# Changing a minibinder against glutamyl-tRNA amidotransferase

Our target comes from a bacterial glutamyl-tRNA amidotransferase. The site is mostly helical, mixing charged side chains with nonpolar patches, and our 91-residue minibinder meets it mainly through its first strand and third helix.

The target sequence: MALKDQISEQIKVAMKQPDKTRLETLRTLRAVLMEKEIEMRGTGKTVTPEDETSVMMSAAKKRKESIEQFEKGGRPELAEQERQELAIIQEYLPKQISADDIVKVIEQVVVETGAGSPADFGKVMPQVMKQLKGKADGRLIQEMVKKRLGG

The starting binder: GEVVHRIVIPKEELEEEITPEVRRKVRRIIKELREIPYSKPLLLAFAQHELRKAKPGSLIIAEVYIKAVPGYRIEKERVDEGLRVEIVRVQ

Computed backbone of the complex, before any changes:
């Protein structure tokens, strides 16, 4: 089942147990997936699961960018709306390595390096990234390492 | 021109009438834009936020914001699925 069709079914659910933010977000996601189908049709190609993931990741990135602009622009109420949409979009993103597994890798590296303070960030972070490259968001890993070392 | 944002307004949404609420919001935004010197990135964020709702009323509002942003325009194209709308950077 294509992601667009899955979202169409979830739109029906959101209409019956009304959740305005979810309904609006799902309609938006269906619209951008439809646009991807139109683009691919123009090139004789079909939408793949990888294309669907790319569309959803781009949608999430755009919400993160809007949050930043709305906060800088003194519009926190709009930033909050974007955060609610972002949370819904993230339900459809492919699973990354779990937070628990990230913690396990960080703890292993901390033990191996003898790290115990923020000054050790430069020796811990590269080793964590070596094990987790491509499996998790680099910004999330960075924040978790900083938190673990007391930063 | 470079396409900055693209969405399709579904065919079934195109029959929606423009409400008095939308018209009031447009008037309020026009007044706001005369009084507040919003930055170009913020105006683009406003326009994209509205356009993502994928409705005729939201398109009208997005057009108001984009008219205030030099170097950008909205392009519209009928497609089988509805109305394709793009925010395009000129040059």
């Amino acid at each position: 089942m294509a992601l667009k069709d899955q979202i169409s079914e979830q739109i029906k659910v959101a209409m019956k147990q009304p959740d305005k933010t979810r309904l609006e977000t799902l309609r938006t996601l269906r619209a951008v997936l439809m646009e991807k189908e139109i683009e691919m049709r123009g090139t004789g190609k079909t939408v793949t699961p990888e294309d669907e993931t790319s569309v959803m990741m781009s949608a999430a990135k755009k919400r993160k960018e809007s949050i930043e602009q709305f906060e800088k622009g003194g519009r926190p109420e709009l930033a909050e709306q974007e955060r609610q949409e972002l949370a819904i979009i993230q339900e459809y993103l492919p699973k990354q390595i779990s937070a628990d597994d990230i913690v396990k890798v960080i703890e292993q590296v901390v033990v191996e390096t003898g790290a115990g303070s923020p000054a050790d960030f430069g020796k811990v972070m590269p080793q964590v990234m070596k094990q987790l490259k491509g499996k998790a968001d680099g910004r999330l890993i960075q924040e978790m390492v900083k938190k673990r070392l007391g930063g | 021109g470079e396409v900055v944002h693209r969405i399709v307004i579904p065919k079934e949404e195109l029959e929606e009438e423009i409400t008095p609420e939308v018209r009031r919001k447009v008037r309020r935004i026009i007044k706001e834009l005369r009084e507040i010197p919003y930055s170009k990135p913020l105006l683009l964020a406003f326009a994209q936020h509205e356009l993502r709702k994928a409705k005729p009323g939201s398109l009208i509002i997005a057009e108001v914001y984009i008219k205030a942003v030099p170097g950008y325009r909205i392009e519209k194209e009928r497609v089988d699925e509805g109305l394709r709308v793009e925010i395009v950077r000129v040059q």

Every structure and outcome here is computed, so experiments might tell a different story. We compare each mutant with the working design, the best so far.

## E81->Q + R84->W

If you make E81->Q + R84->W, predicted binding goes down. The binder's loop residue 81 still rests on target M34 and I38, but neutral glutamine gives up the salt bridge to R41. Tryptophan adds packing on target E35 and I38, apparently without compensating.

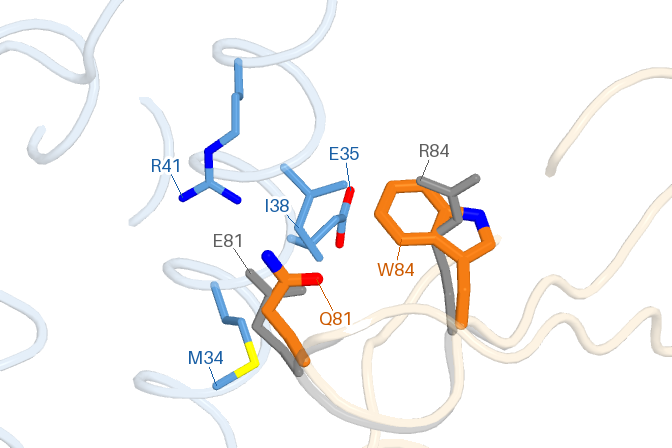
E81->Q + R84->W near target M34, E35, I38 and R41, with old side chains gray, new ones orange and target residues blue. Here and below, any dashes link polar atoms that lie close in one sampled model; a bond that most other predictions lack is treated as absent in the text.

## E12->L + F46->Q

Note that E12->L + F46->Q is expected to weaken the complex greatly. Binder position 12 only grazes target R30 to begin with. In helix 3, glutamine keeps phenylalanine's contacts with target F70 and L78 but loses R75. A polar amide may suit this greasy patch poorly.

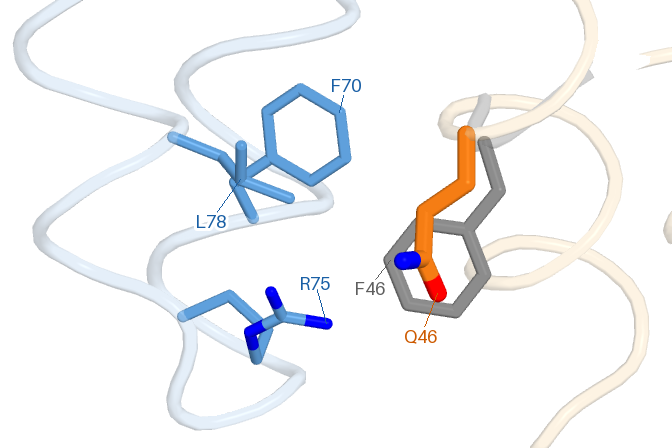
F46->Q beside target F70, R75 and L78.

## P10->E + V69->I

The P10->E + V69->I mutant is predicted to be the stronger binder, and becomes our working design. Where proline has no steady contact, glutamate pairs with target R30 and lies against M34. Binder R6 also gains a salt bridge to target E39. Position 69 stays off the interface, so glutamate is the likelier contributor, though the changes come together.

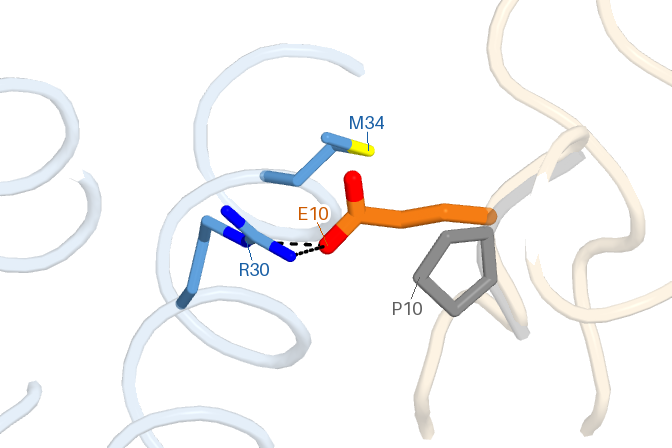
P10->E beside target R30 and M34.

## E32->D + L42->N

Here we model E32->D + L42->N, and it appears to impair binding severely. Binder position 32 has no steady contact. In helix 3, asparagine trades leucine's packing on target Q69, F70 and G73 for hydrogen bonds to Q69, while binder H49 loses target L78 and Q81. The new bonds seem a poor substitute for nonpolar cover.

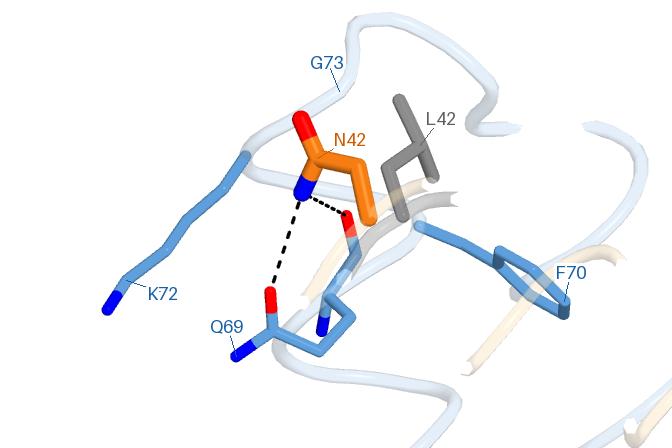
L42->N beside target Q69, F70, K72 and G73.

## H5->E + F46->L

Make H5->E + F46->L, and predicted binding goes up, so we carry both forward. On strand 1, a hydrogen bond to target K62 becomes a salt bridge. Leucine touches only target F70, and binder R52 loses target E85. Leucine's smaller footprint suggests that staying nonpolar matters more at 46 than reaching R75.

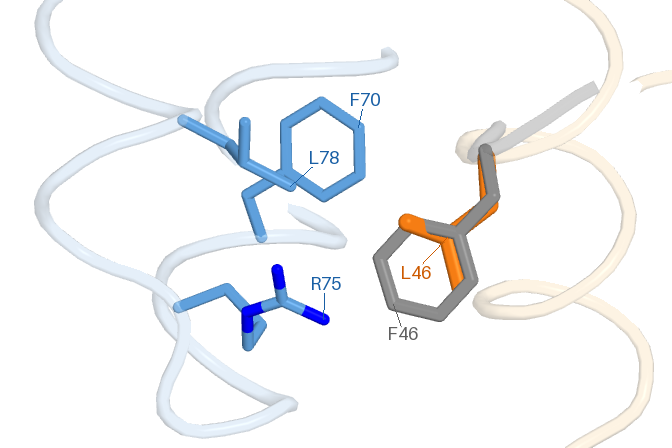
F46->L beside target F70, R75 and L78.

## E13->R + L42->Q + K55->V

We expect E13->R + L42->Q + K55->V to weaken the complex. Valine removes a positive charge near target R27, but arginine puts one back where binder E13 had a salt bridge. Glutamine at 42 loses target F70, and binder I7 slips off target A31 and V32. Any of these could contribute.

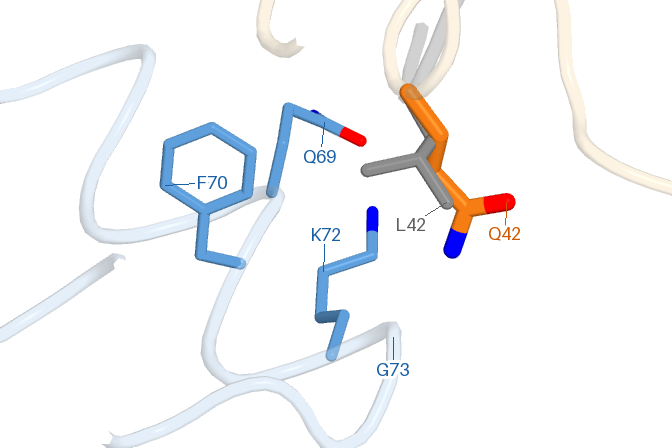
L42->Q beside target Q69, F70, K72 and G73.

## R6->N + R84->Y

Built from the working design, R6->N + R84->Y is predicted to be a much weaker binder. Both binder arginines pair with target E35, and R6 also with E39. The mutant has no reliable placement, so we can only infer that this acidic patch needs positive partners.

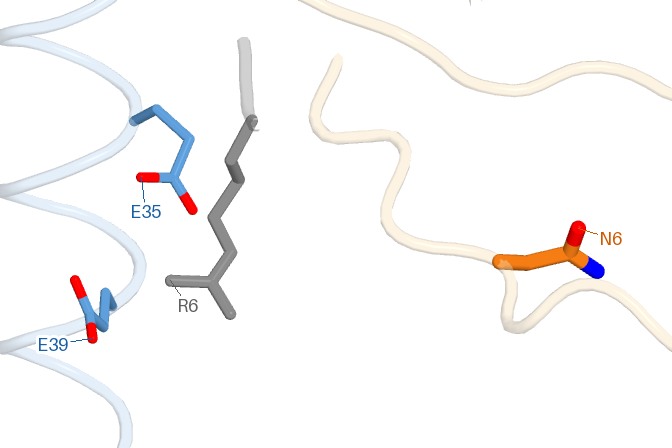
R6->N laid onto the earlier design's pose, with target E35 and E39.

## I7->Y + H49->N

In the model, I7->Y + H49->N appears to impair binding. Isoleucine fits against target A31 and V32, whereas bulky tyrosine just brushes V32. Asparagine in helix 3 keeps target F70 and the hydrogen bond to E82, but loses L78 and Q81. Both positions seem sensitive to shape.

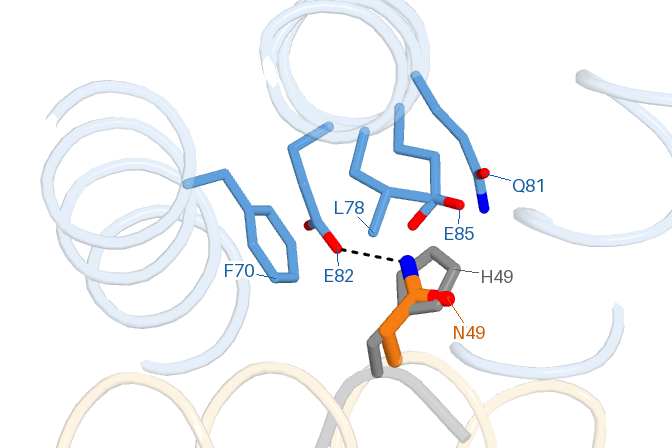
H49->N beside target F70, L78, Q81, E82 and E85.

## A45->M + E81->T

If you make A45->M + E81->T, predicted binding drops sharply. Methionine extends the binder's contact from target F70 to S66 and Q69, but short threonine loses M34, I38 and R41. Binder R6 and I7 lose contacts too. The loop may be responsible, or methionine may push the binder out of place.

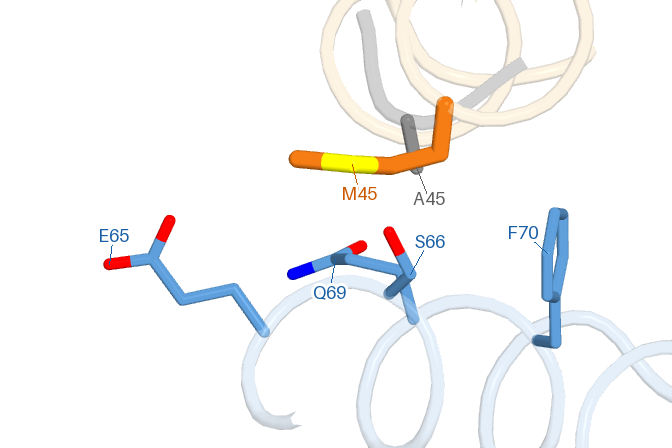
A45->M beside target E65, S66, Q69 and F70.

## V8->I + L42->S + L46->E

Note that V8->I + L42->S + L46->E is expected to weaken the complex drastically. The model finds no trustworthy arrangement. Binder V8 normally sits on target M34 and E35, and both leucines on F70. Making those leucines polar looks more disruptive than lengthening valine, though we cannot separate them.

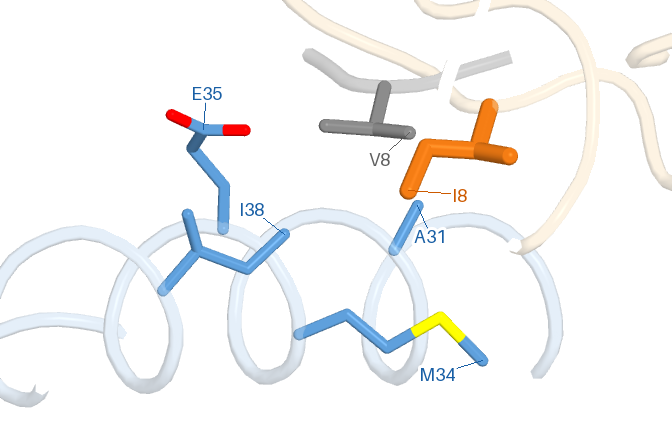
V8->I beside target A31, M34, E35 and I38.

## E5->H + E10->P + I69->V

The E5->H + E10->P + I69->V mutant is the weaker binder by prediction. Restoring these starting residues removes the salt bridges to target K62 and R30, though histidine still hydrogen-bonds to K62. Position 69 remains out of contact. This supports the three earlier changes as a group.

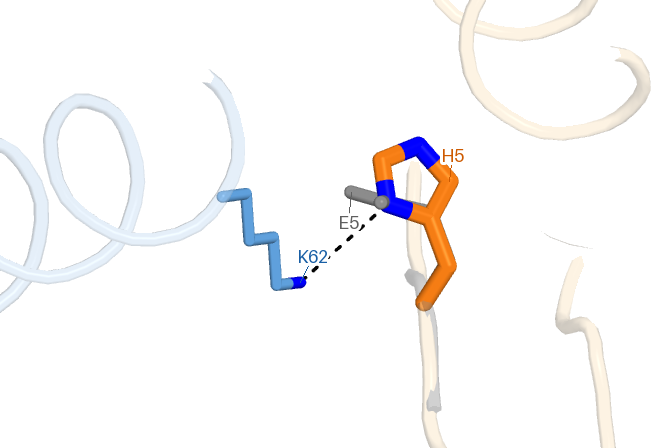
E5->H beside target K62.

## E10->Y + H49->E

Next we model E10->Y + H49->E, which appears to impair binding heavily. Tyrosine lies on target R30 and M34 but cannot form a salt bridge. Glutamate at 49 loses histidine's hydrogen bonds and sits close to target E82 and E85, where repulsion is a plausible cost.

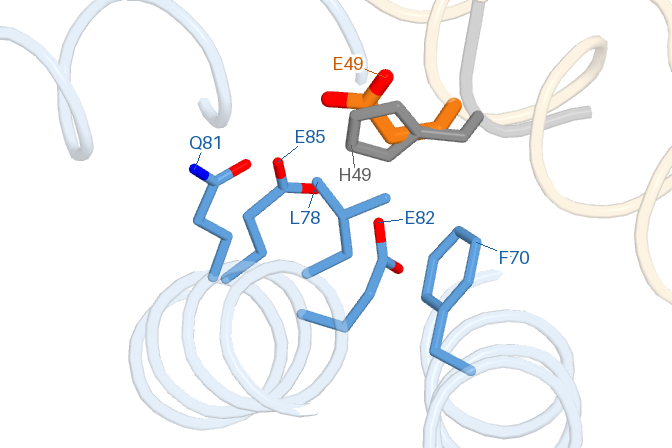
H49->E beside target F70, L78, Q81, E82 and E85.

## V4->N + K53->Y + E81->M

With V4->N + K53->Y + E81->M, predicted binding goes down. Binder position 4 loses a glancing touch on target K62, while tyrosine gains contact with target E24 and E85. Methionine keeps target M34 but loses I38 and R41, and binder R6 loses its acidic partners. The lost charge pairs may outweigh the new packing.

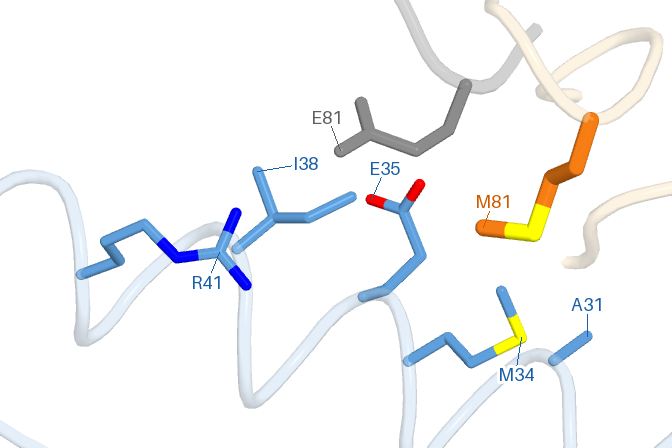
E81->M beside target A31, M34, E35, I38 and R41.

## E5->F + R52->K + E86->R

We expect E5->F + R52->K + E86->R to strengthen the complex, and it becomes the working design. Phenylalanine packs on target K62, so a salt bridge there is evidently optional. Lysine in helix 3 holds target T28 and E82 and adds a salt bridge to E85. Binder R86 merely grazes target E35. Binder V8 also gains a backbone hydrogen bond to target A31. No single change can claim the credit.

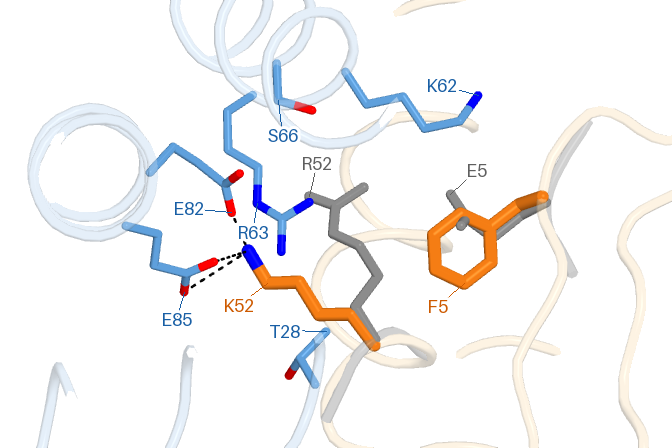
R52->K + E5->F near target T28, K62, R63, S66, E82 and E85.

## I7->L + Q48->E + E81->L

The I7->L + Q48->E + E81->L mutant is predicted to be far weaker. It has no dependable position on the target, so contacts cannot explain the result. It reshapes the side chain on target A31 and V32, adds charge near K62, and removes the partner of R41.

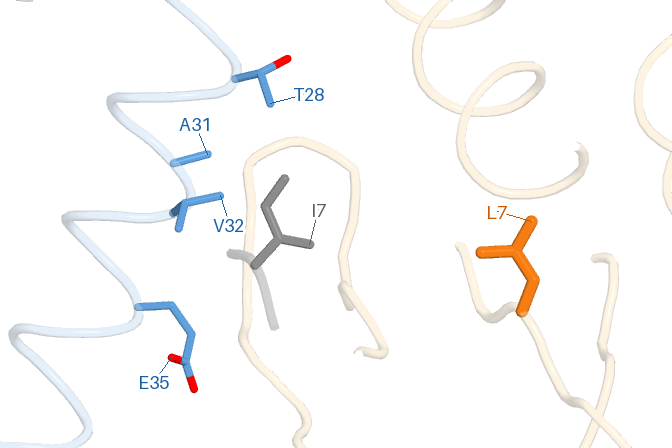
I7->L laid onto the earlier design's pose, with target T28, A31, V32 and E35.

## I7->V + V8->T

When we model I7->V + V8->T, it appears to impair binding. The shorter valine keeps target A31 but misses V32. Threonine hydrogen-bonds to target E35 and touches I38, yet gives up M34 and the backbone bond to A31. Close nonpolar fit seems to serve this strand better.

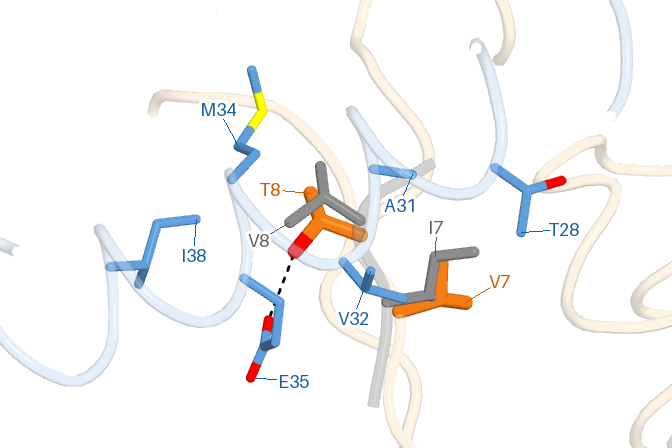
V8->T + I7->V near target T28, A31, V32, M34, E35 and I38.

## F5->Q + V8->L

If you make F5->Q + V8->L, predicted binding stays about the same, and we keep the working design. Glutamine still packs on target K62. Leucine loses the backbone bond to target A31 and reaches I38, while binder V79 loses I38. Gains and losses may cancel.

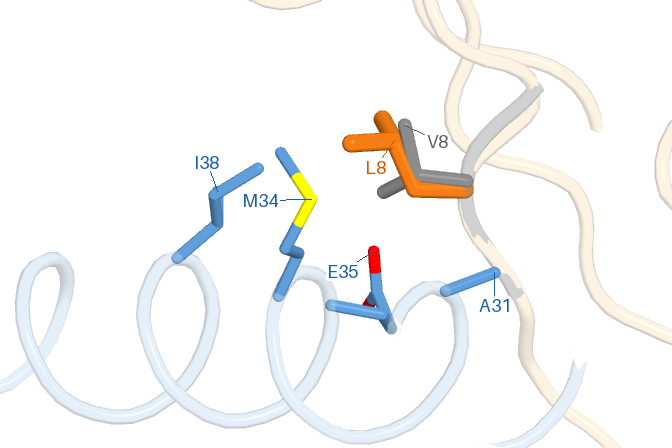
V8->L beside target A31, M34, E35 and I38.

## What this target wants

The best design carries H5->F + P10->E + F46->L + R52->K + V69->I + E86->R. It is predicted to bind far better than the start, with a confidently modeled interface.

Its sequence: GEVVFRIVIEKEELEEEITPEVRRKVRRIIKELREIPYSKPLLLALAQHELKKAKPGSLIIAEVYIKAIPGYRIEKERVDEGLRVRIVRVQ

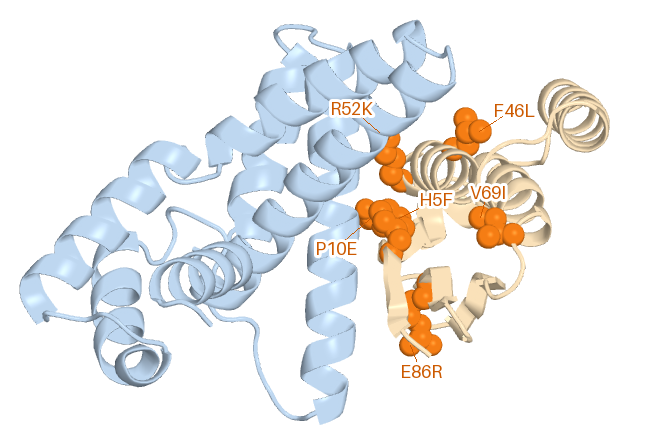
The whole final complex, target pale blue and binder pale orange, with side chains that differ from the start as orange spheres.

Most changes come in groups, so these preferences are inferences. On the binder's first strand, the predictions favor isoleucine at 7 against target A31 and V32, and valine or perhaps leucine at 8 against M34. Position 5 accepts varied side chains beside target K62.

Around that strand, they favor complementary charges: binder R6 and R84 for target E35, with R6 also reaching E39, binder E10 for target R30, and binder E81 for target R41.

In helix 3, they favor leucines at 42 and 46 over target F70, alongside small A45. Binder H49 supplies both packing and hydrogen bonds, and binder K52 meets target E82 and E85.

Avoid polar replacements for those leucines, negative charge at 49, and loss of the glutamate at 81. In these predictions, added packing or hydrogen bonds do not reliably repay lost charge pairs or nonpolar fit.